# Minibinder swaps against a bacterial nicotinamide mononucleotide transporter

The target was a bacterial nicotinamide mononucleotide transporter.

Target sequence: MSPLRRLNALVERNIRAVEMTGVLMRIFSFSLVSWLGPESPFLFVWAFNTVDAVLLSWCAILKKDWAYTLLNVFWIGVGVVGVLRAAEVGSH

Starting binder: PSAYELTYEIQALQVEAQFLKAEIDYLEEKEDKDDEDEKEIKKLKKKLFKNMIKQIILAFELLAQ

The two are predicted to dock like this:
């Protein structure tokens, strides 16, 4: 069994825990932005949201919720673009 | 709106979407669903769809900055 298939089986067995992790990550990230306001560490926030989108899209695929899968895959793309833009500005 | 304001609204919508999905999943797994439960599922799915559209619109506004 490949390592990816083992990881997928582990996620499937623990899908509620993986989803809860994603929910808590989004709540934490939202709380951070709400509390810190315009001074929020936006590179960190968007990187964190990208990881979260990966977790939630994985769960959505396993649940065959294709609309939610597409949304979270879209957010992965946006997050990568956001991080790359932040890295580009910082290198100049 | 500022990048901060767009990020805040996107995150609020994302949290709302997760709670809507959790409620929909709960109702769909219910064994003794009546007509009222099925009406609630449809209402929540409509809310979630509108929420997802709002998220996409705000994402494009953020990227345009």

All structures and changes in binding described here were computed predictions, and none was checked by measurement.

## Trial 1: Gln55 to Arg and Ala59 to Val

In the binder's second helix, Gln55 became Arg and Ala59 became Val. Gln55 had rested on target Leu71 and hydrogen-bonded to Trp75, while Ala59 lay against target Phe74 and Trp75. The pair was predicted to weaken binding and was dropped. Arg55 only grazed the former partners, Val59 met target Val78 instead, and first-helix contacts shifted. Added bulk may have disturbed the fit, though neither swap was isolated.

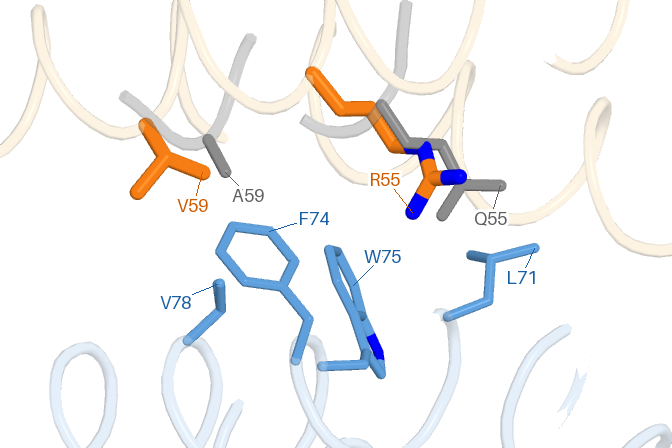
Gln55 to Arg and Ala59 to Val, with old side chains gray, new ones orange, and target Leu71, Phe74, Trp75 and Val78 blue. Dashes in these pictures mark polar contacts in a single prediction; only those that persist from model to model count as bonds in the text.

## Trial 2: Ala59 to Val and Leu62 to Tyr

Ala59 to Val, beside target Phe74 and Trp75, was paired with Leu62 to Tyr, where the leucine had touched target Trp46. This design was predicted to bind far worse than the starting design, still the running best. It could not be placed reliably on the target, so contacts offered no explanation.

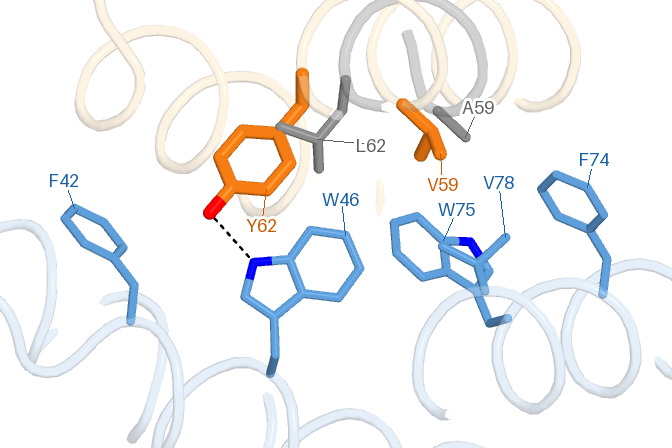
Ala59 to Val and Leu62 to Tyr, with target Trp46, Phe74 and Trp75.

## Trial 3: Lys21 to Gln

First-helix Lys21, which lay against target Tyr68 and formed a salt bridge with Asp65, became Gln. The swap was expected to reduce affinity and was not kept. Gln21 hydrogen-bonded to target Asp65 but left Tyr68, so lost packing against that ring may have been the cost.

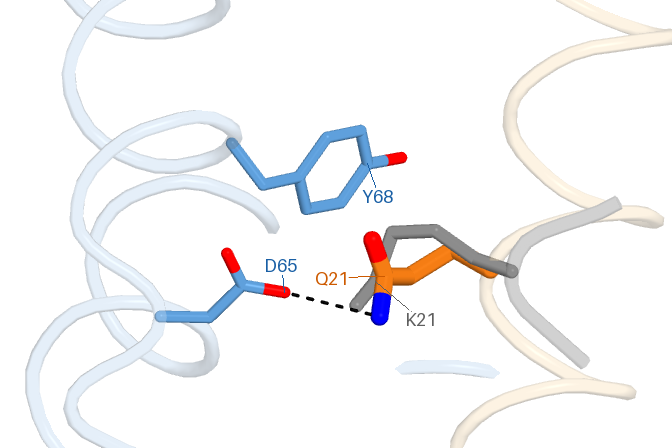
Lys21 to Gln, with target Asp65 and Tyr68.

## Trial 4: Gln11 to Leu and Ala59 to Tyr

First-helix Gln11, which hydrogen-bonded to target Ser29 and touched Phe30 and Val33, became Leu. Binder Ala59, against target Phe74 and Trp75, became Tyr. Together they were predicted to weaken binding, and the running best stood. Leu11 kept the nonpolar contacts and Tyr59 additionally reached target Val78, but binder Leu62 and Leu63 lost contacts with target Trp46, Val78 and Arg85. The large ring may have pushed that helix end away.

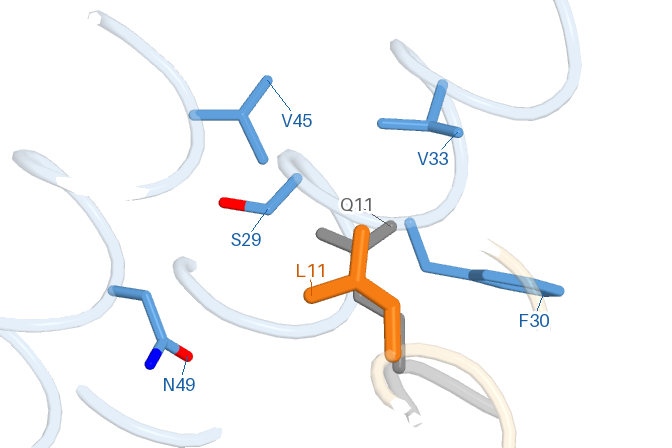
Gln11 to Leu, with target Ser29, Phe30 and Val33.

## Trial 5: Val15 to Ile

Val15, on the first helix against target Arg26, Ile27 and Phe30, became Ile. Predicted affinity was essentially unchanged, so the starting design remained the running best. Ile15 touched the same residues, suggesting that the extra carbon fitted but added little alone.

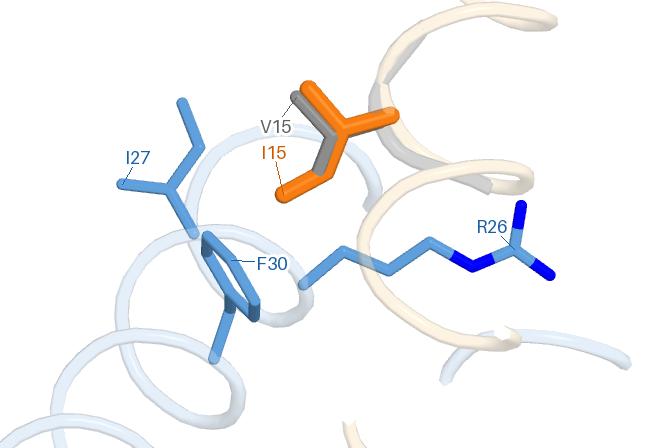
Val15 to Ile, with target Arg26, Ile27 and Phe30.

## Trial 6: Gln11 to Leu and Val15 to Ile

Gln11 to Leu was combined with Val15 to Ile. Both old residues had touched target Phe30, with Gln11 also hydrogen-bonding to target Ser29. The combination was predicted to bind better and became the running best.

Leu11 lay against target Ser29, Phe30 and Val33, Ile15 kept valine's partners, and binder Gln18 gained contact with target Leu56. Since Ile15 alone had changed little, the gain probably depended on Leu11, whose hydrocarbon side chain suited this largely nonpolar patch.

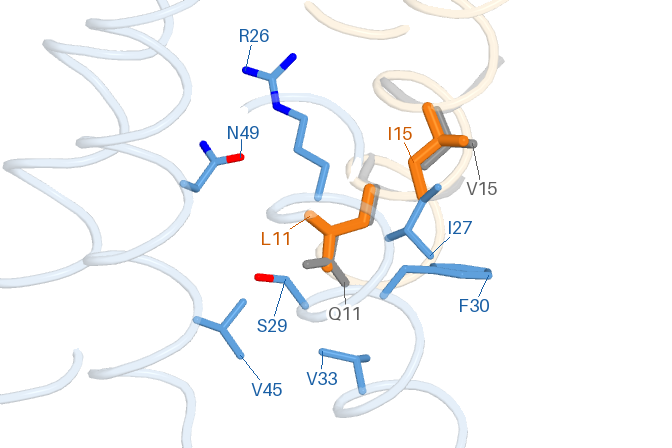
Gln11 to Leu and Val15 to Ile, with target Arg26, Ile27, Ser29, Phe30 and Val33.

## Trial 7: Lys21 to Glu

Lys21 to Glu reversed a charge that had paired with target Asp65, beside Tyr68 and near the positive Lys63. The design was predicted to bind about as well, and lysine stayed. Glu21 sat near the like charge of target Asp65 yet still touched Tyr68. Taken with Gln21, this suggested that the ring contact mattered more than the salt bridge.

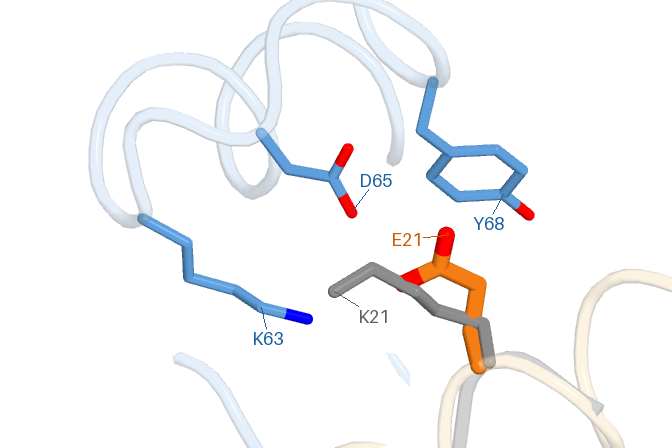
Lys21 to Glu, with target Lys63, Asp65 and Tyr68.

## Trial 8: Ile56 to Tyr

Second-helix Ile56, which only brushed target Leu71 and Phe74, became Tyr. This swap was expected to enhance affinity and was carried forward. Tyr56 settled against both residues and hydrogen-bonded to the backbone of target Leu71. The longer side chain apparently spanned a gap, bringing a ring for packing and a hydroxyl for polar contact.

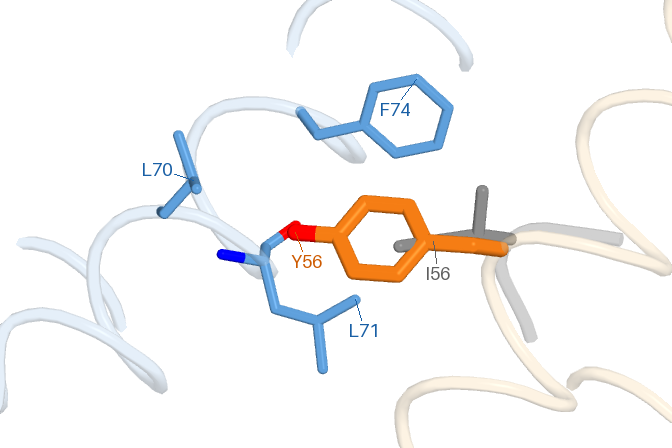
Ile56 to Tyr, with target Leu70, Leu71 and Phe74.

## Trial 9: Gln14 to Val

Valine replaced first-helix Gln14, which had touched target Arg26 and, in the running best, hydrogen-bonded to target Asn49. Binding was predicted to weaken, so glutamine stayed. Val14 still met Arg26 but could not make the hydrogen bond, a likely cause. Nearby, binder Tyr4 and Thr7 slipped off target Phe42, with Thr7 shifting toward target Phe30 and Val33.

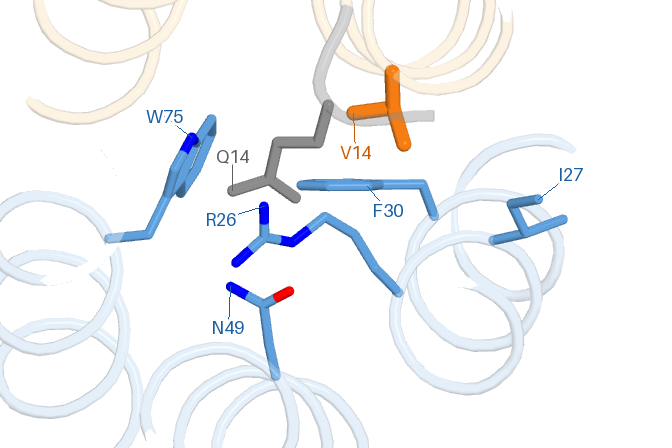
Gln14 to Val, with target Arg26, Phe30 and Asn49.

## Trial 10: Tyr8 to Leu and Tyr56 to Phe

First-helix Tyr8, lying on target Phe30, Val33 and Ser34, became Leu, and binder Tyr56, hydrogen-bonded to the target's Leu71 backbone, became Phe. The result was predicted to bind worse and was discarded. Both new residues kept their packing partners, but the backbone hydrogen bond vanished. The missing hydroxyl was a plausible cause, although the smaller side chain at position 8 could also have contributed.

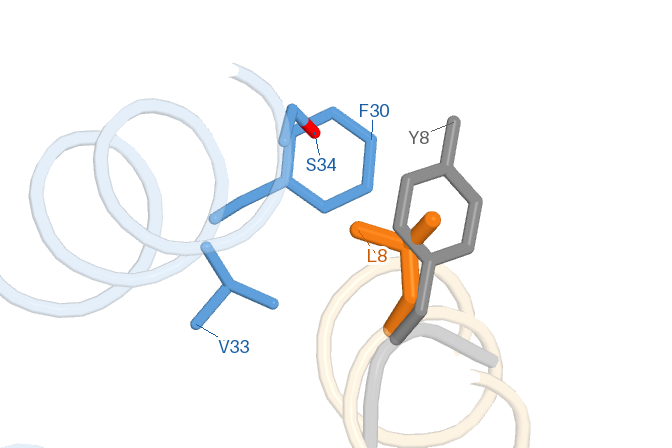
Tyr8 to Leu, with target Phe30, Val33 and Ser34.

## Trial 11: Met52 to Gln

Met52, on the second helix against target Ala67, Tyr68 and Leu71, became Gln. The swap was expected to reduce affinity, leaving the running best as it was. Gln52 retained only target Leu71. Its polar amide probably suited this hydrophobic surface less well than methionine's flexible, nonpolar chain.

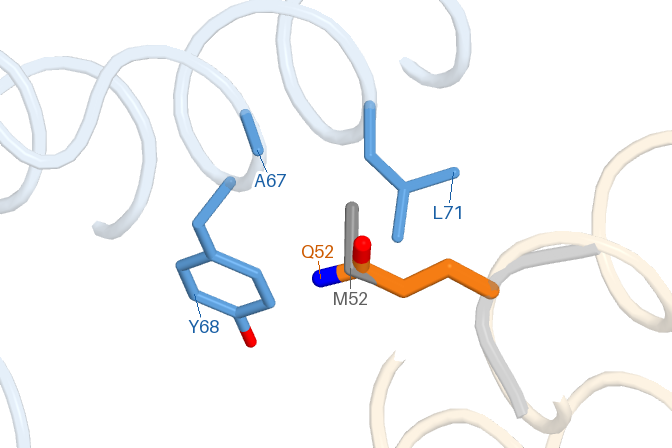
Met52 to Gln, with target Ala67, Tyr68 and Leu71.

## Trial 12: Ala59 to Lys

Binder Ala59, tucked against target Phe74 and Trp75, became Lys. This lone swap was predicted to weaken binding greatly and was rejected. No dependable bound arrangement emerged. A long, charged side chain probably could not fit against those rings, consistent with the setbacks in paired swaps that put Val or Tyr here.

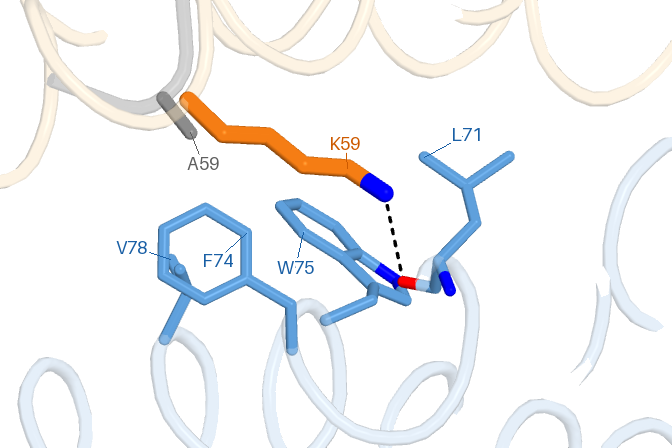
Ala59 to Lys, with target Leu71, Phe74, Trp75 and Val78.

## Trial 13: Gln18 to Ala

First-helix Gln18, which touched target Val23 and Leu56 and hydrogen-bonded to Arg26, became Ala. Expected affinity stayed about level, and the swap was not adopted. Ala18 kept only target Val23, implying that glutamine's other contacts brought little net benefit.

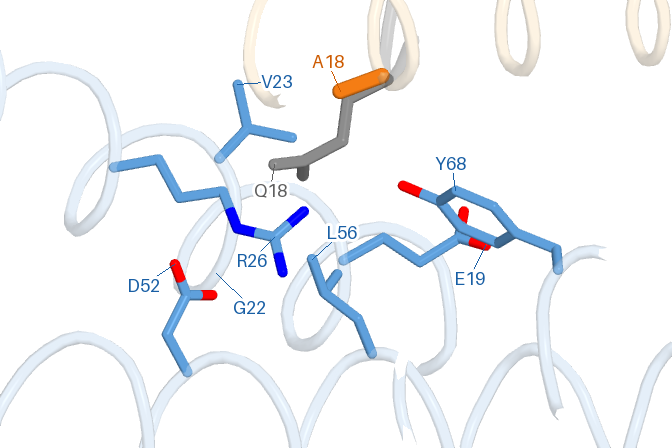
Gln18 to Ala, with target Val23, Arg26 and Leu56.

## Trial 14: Asp25 to Trp

Tryptophan replaced first-helix Asp25, which had formed a salt bridge with target Lys63 while sitting near the negative Glu19. No clear change in binding was predicted, and aspartate stayed. Trp25 leaned on target Arg16, while binder Gln18 and Lys21 lost packing with target Leu56 and Asp65, respectively. New contact and relief of repulsion may have offset the losses.

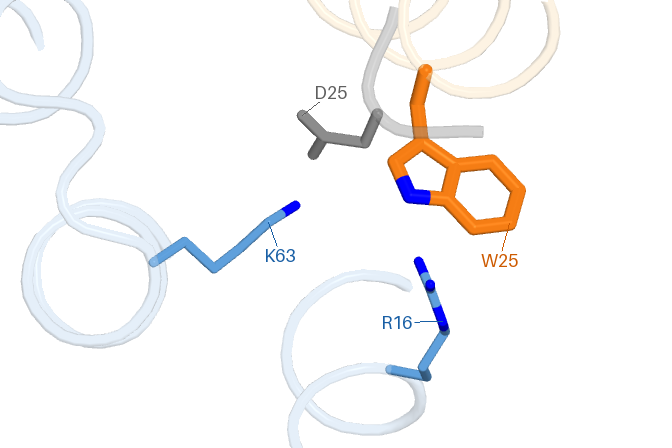
Asp25 to Trp, with target Arg16 and Lys63.

## Trial 15: Gln18 to Asp

Binder Gln18, in contact with target Val23, Arg26 and Leu56, became Asp. The swap was predicted to strengthen binding and joined the running best. Asp18 touched target Val23, formed a salt bridge with Arg26 and hydrogen-bonded to Tyr68. Elsewhere, binder Phe19 gained target Ile27 and binder Ile10 lost target Trp46. Pairing a negative charge with the arginine probably supplied what neither Gln nor Ala could.

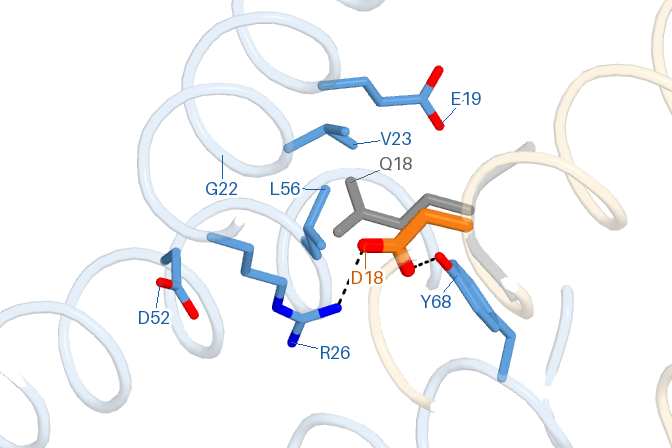
Gln18 to Asp, with target Val23, Arg26 and Tyr68.

## Trial 16: Ile15 to Met and Ala17 to Thr

On the first helix, Ile15 became Met and Ala17 became Thr. Ile15 had rested on target Arg26, Ile27 and Phe30, while Ala17 scarcely reached target Tyr68. The pair was predicted to bind worse and was set aside. Met15 kept the same partners, Thr17 met Tyr68 more fully, and other contacts appeared, so the contacts did not explain the result.

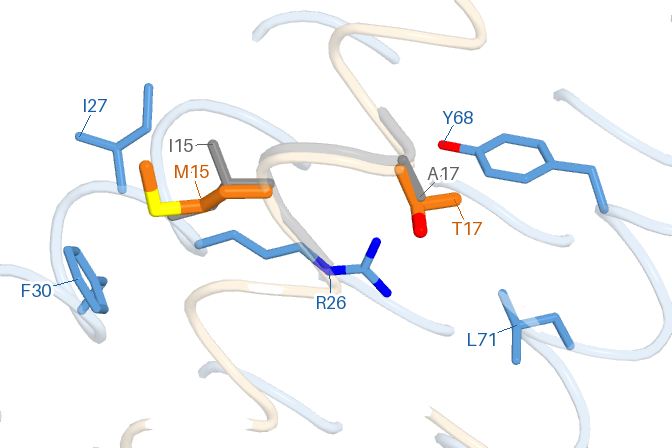
Ile15 to Met and Ala17 to Thr, with target Arg26, Ile27, Phe30 and Tyr68.

## Trial 17: Gln14 to Ser

Binder Gln14, against target Arg26 and hydrogen-bonded to Asn49, became Ser. This was expected to reduce affinity sharply, and the running best was retained. Like valine, Ser14 kept target Arg26 but lost the bond to Asn49, probably because it was too short. The contacts did not show why this predicted loss was so large.

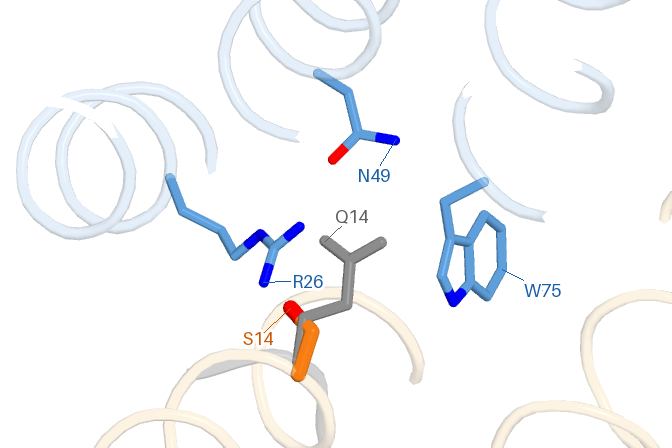
Gln14 to Ser, with target Arg26, Asn49 and Trp75.

## The overall best design

The best design carried Gln11 to Leu, Val15 to Ile, Gln18 to Asp and Ile56 to Tyr, and was predicted to bind far better than the start, with a confidently modelled interface.

Final binder: PSAYELTYEILALQIEADFLKAEIDYLEEKEDKDDEDEKEIKKLKKKLFKNMIKQYILAFELLAQ

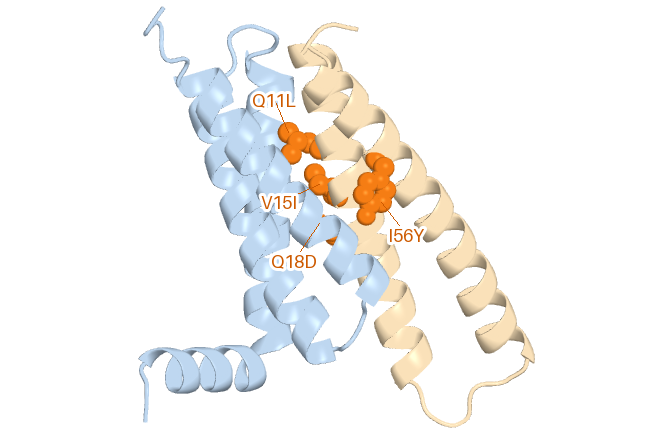
The final complex, with the target pale blue, the binder pale orange and side chains that differ from the start as orange spheres.

## What the predictions favored

On the binder's first helix, the predictions favored nonpolar Leu11 and Ile15 around target Phe30, with valine comparable at position 15 in the starting design. Polar residues did best where reach and charge matched a partner: Gln14 for target Asn49, and Asp18 for target Arg26 and Tyr68. Position 21 appeared to need contact with target Tyr68 more than a particular charge, and position 25 tolerated losing its salt bridge.

On the second helix, they favored hydrophobic Met52 against target Tyr68 and Leu71, Tyr56 reaching target Phe74 and the Leu71 backbone, and small Ala59 against target Phe74 and Trp75. They argued against shortening Gln14, putting Gln at position 21 or 52, and adding bulk or charge at position 59. Leu8, Met15, Thr17, Arg55, Phe56 and Tyr62 appeared only in unfavorable pairs of binder swaps, so their individual effects remained uncertain.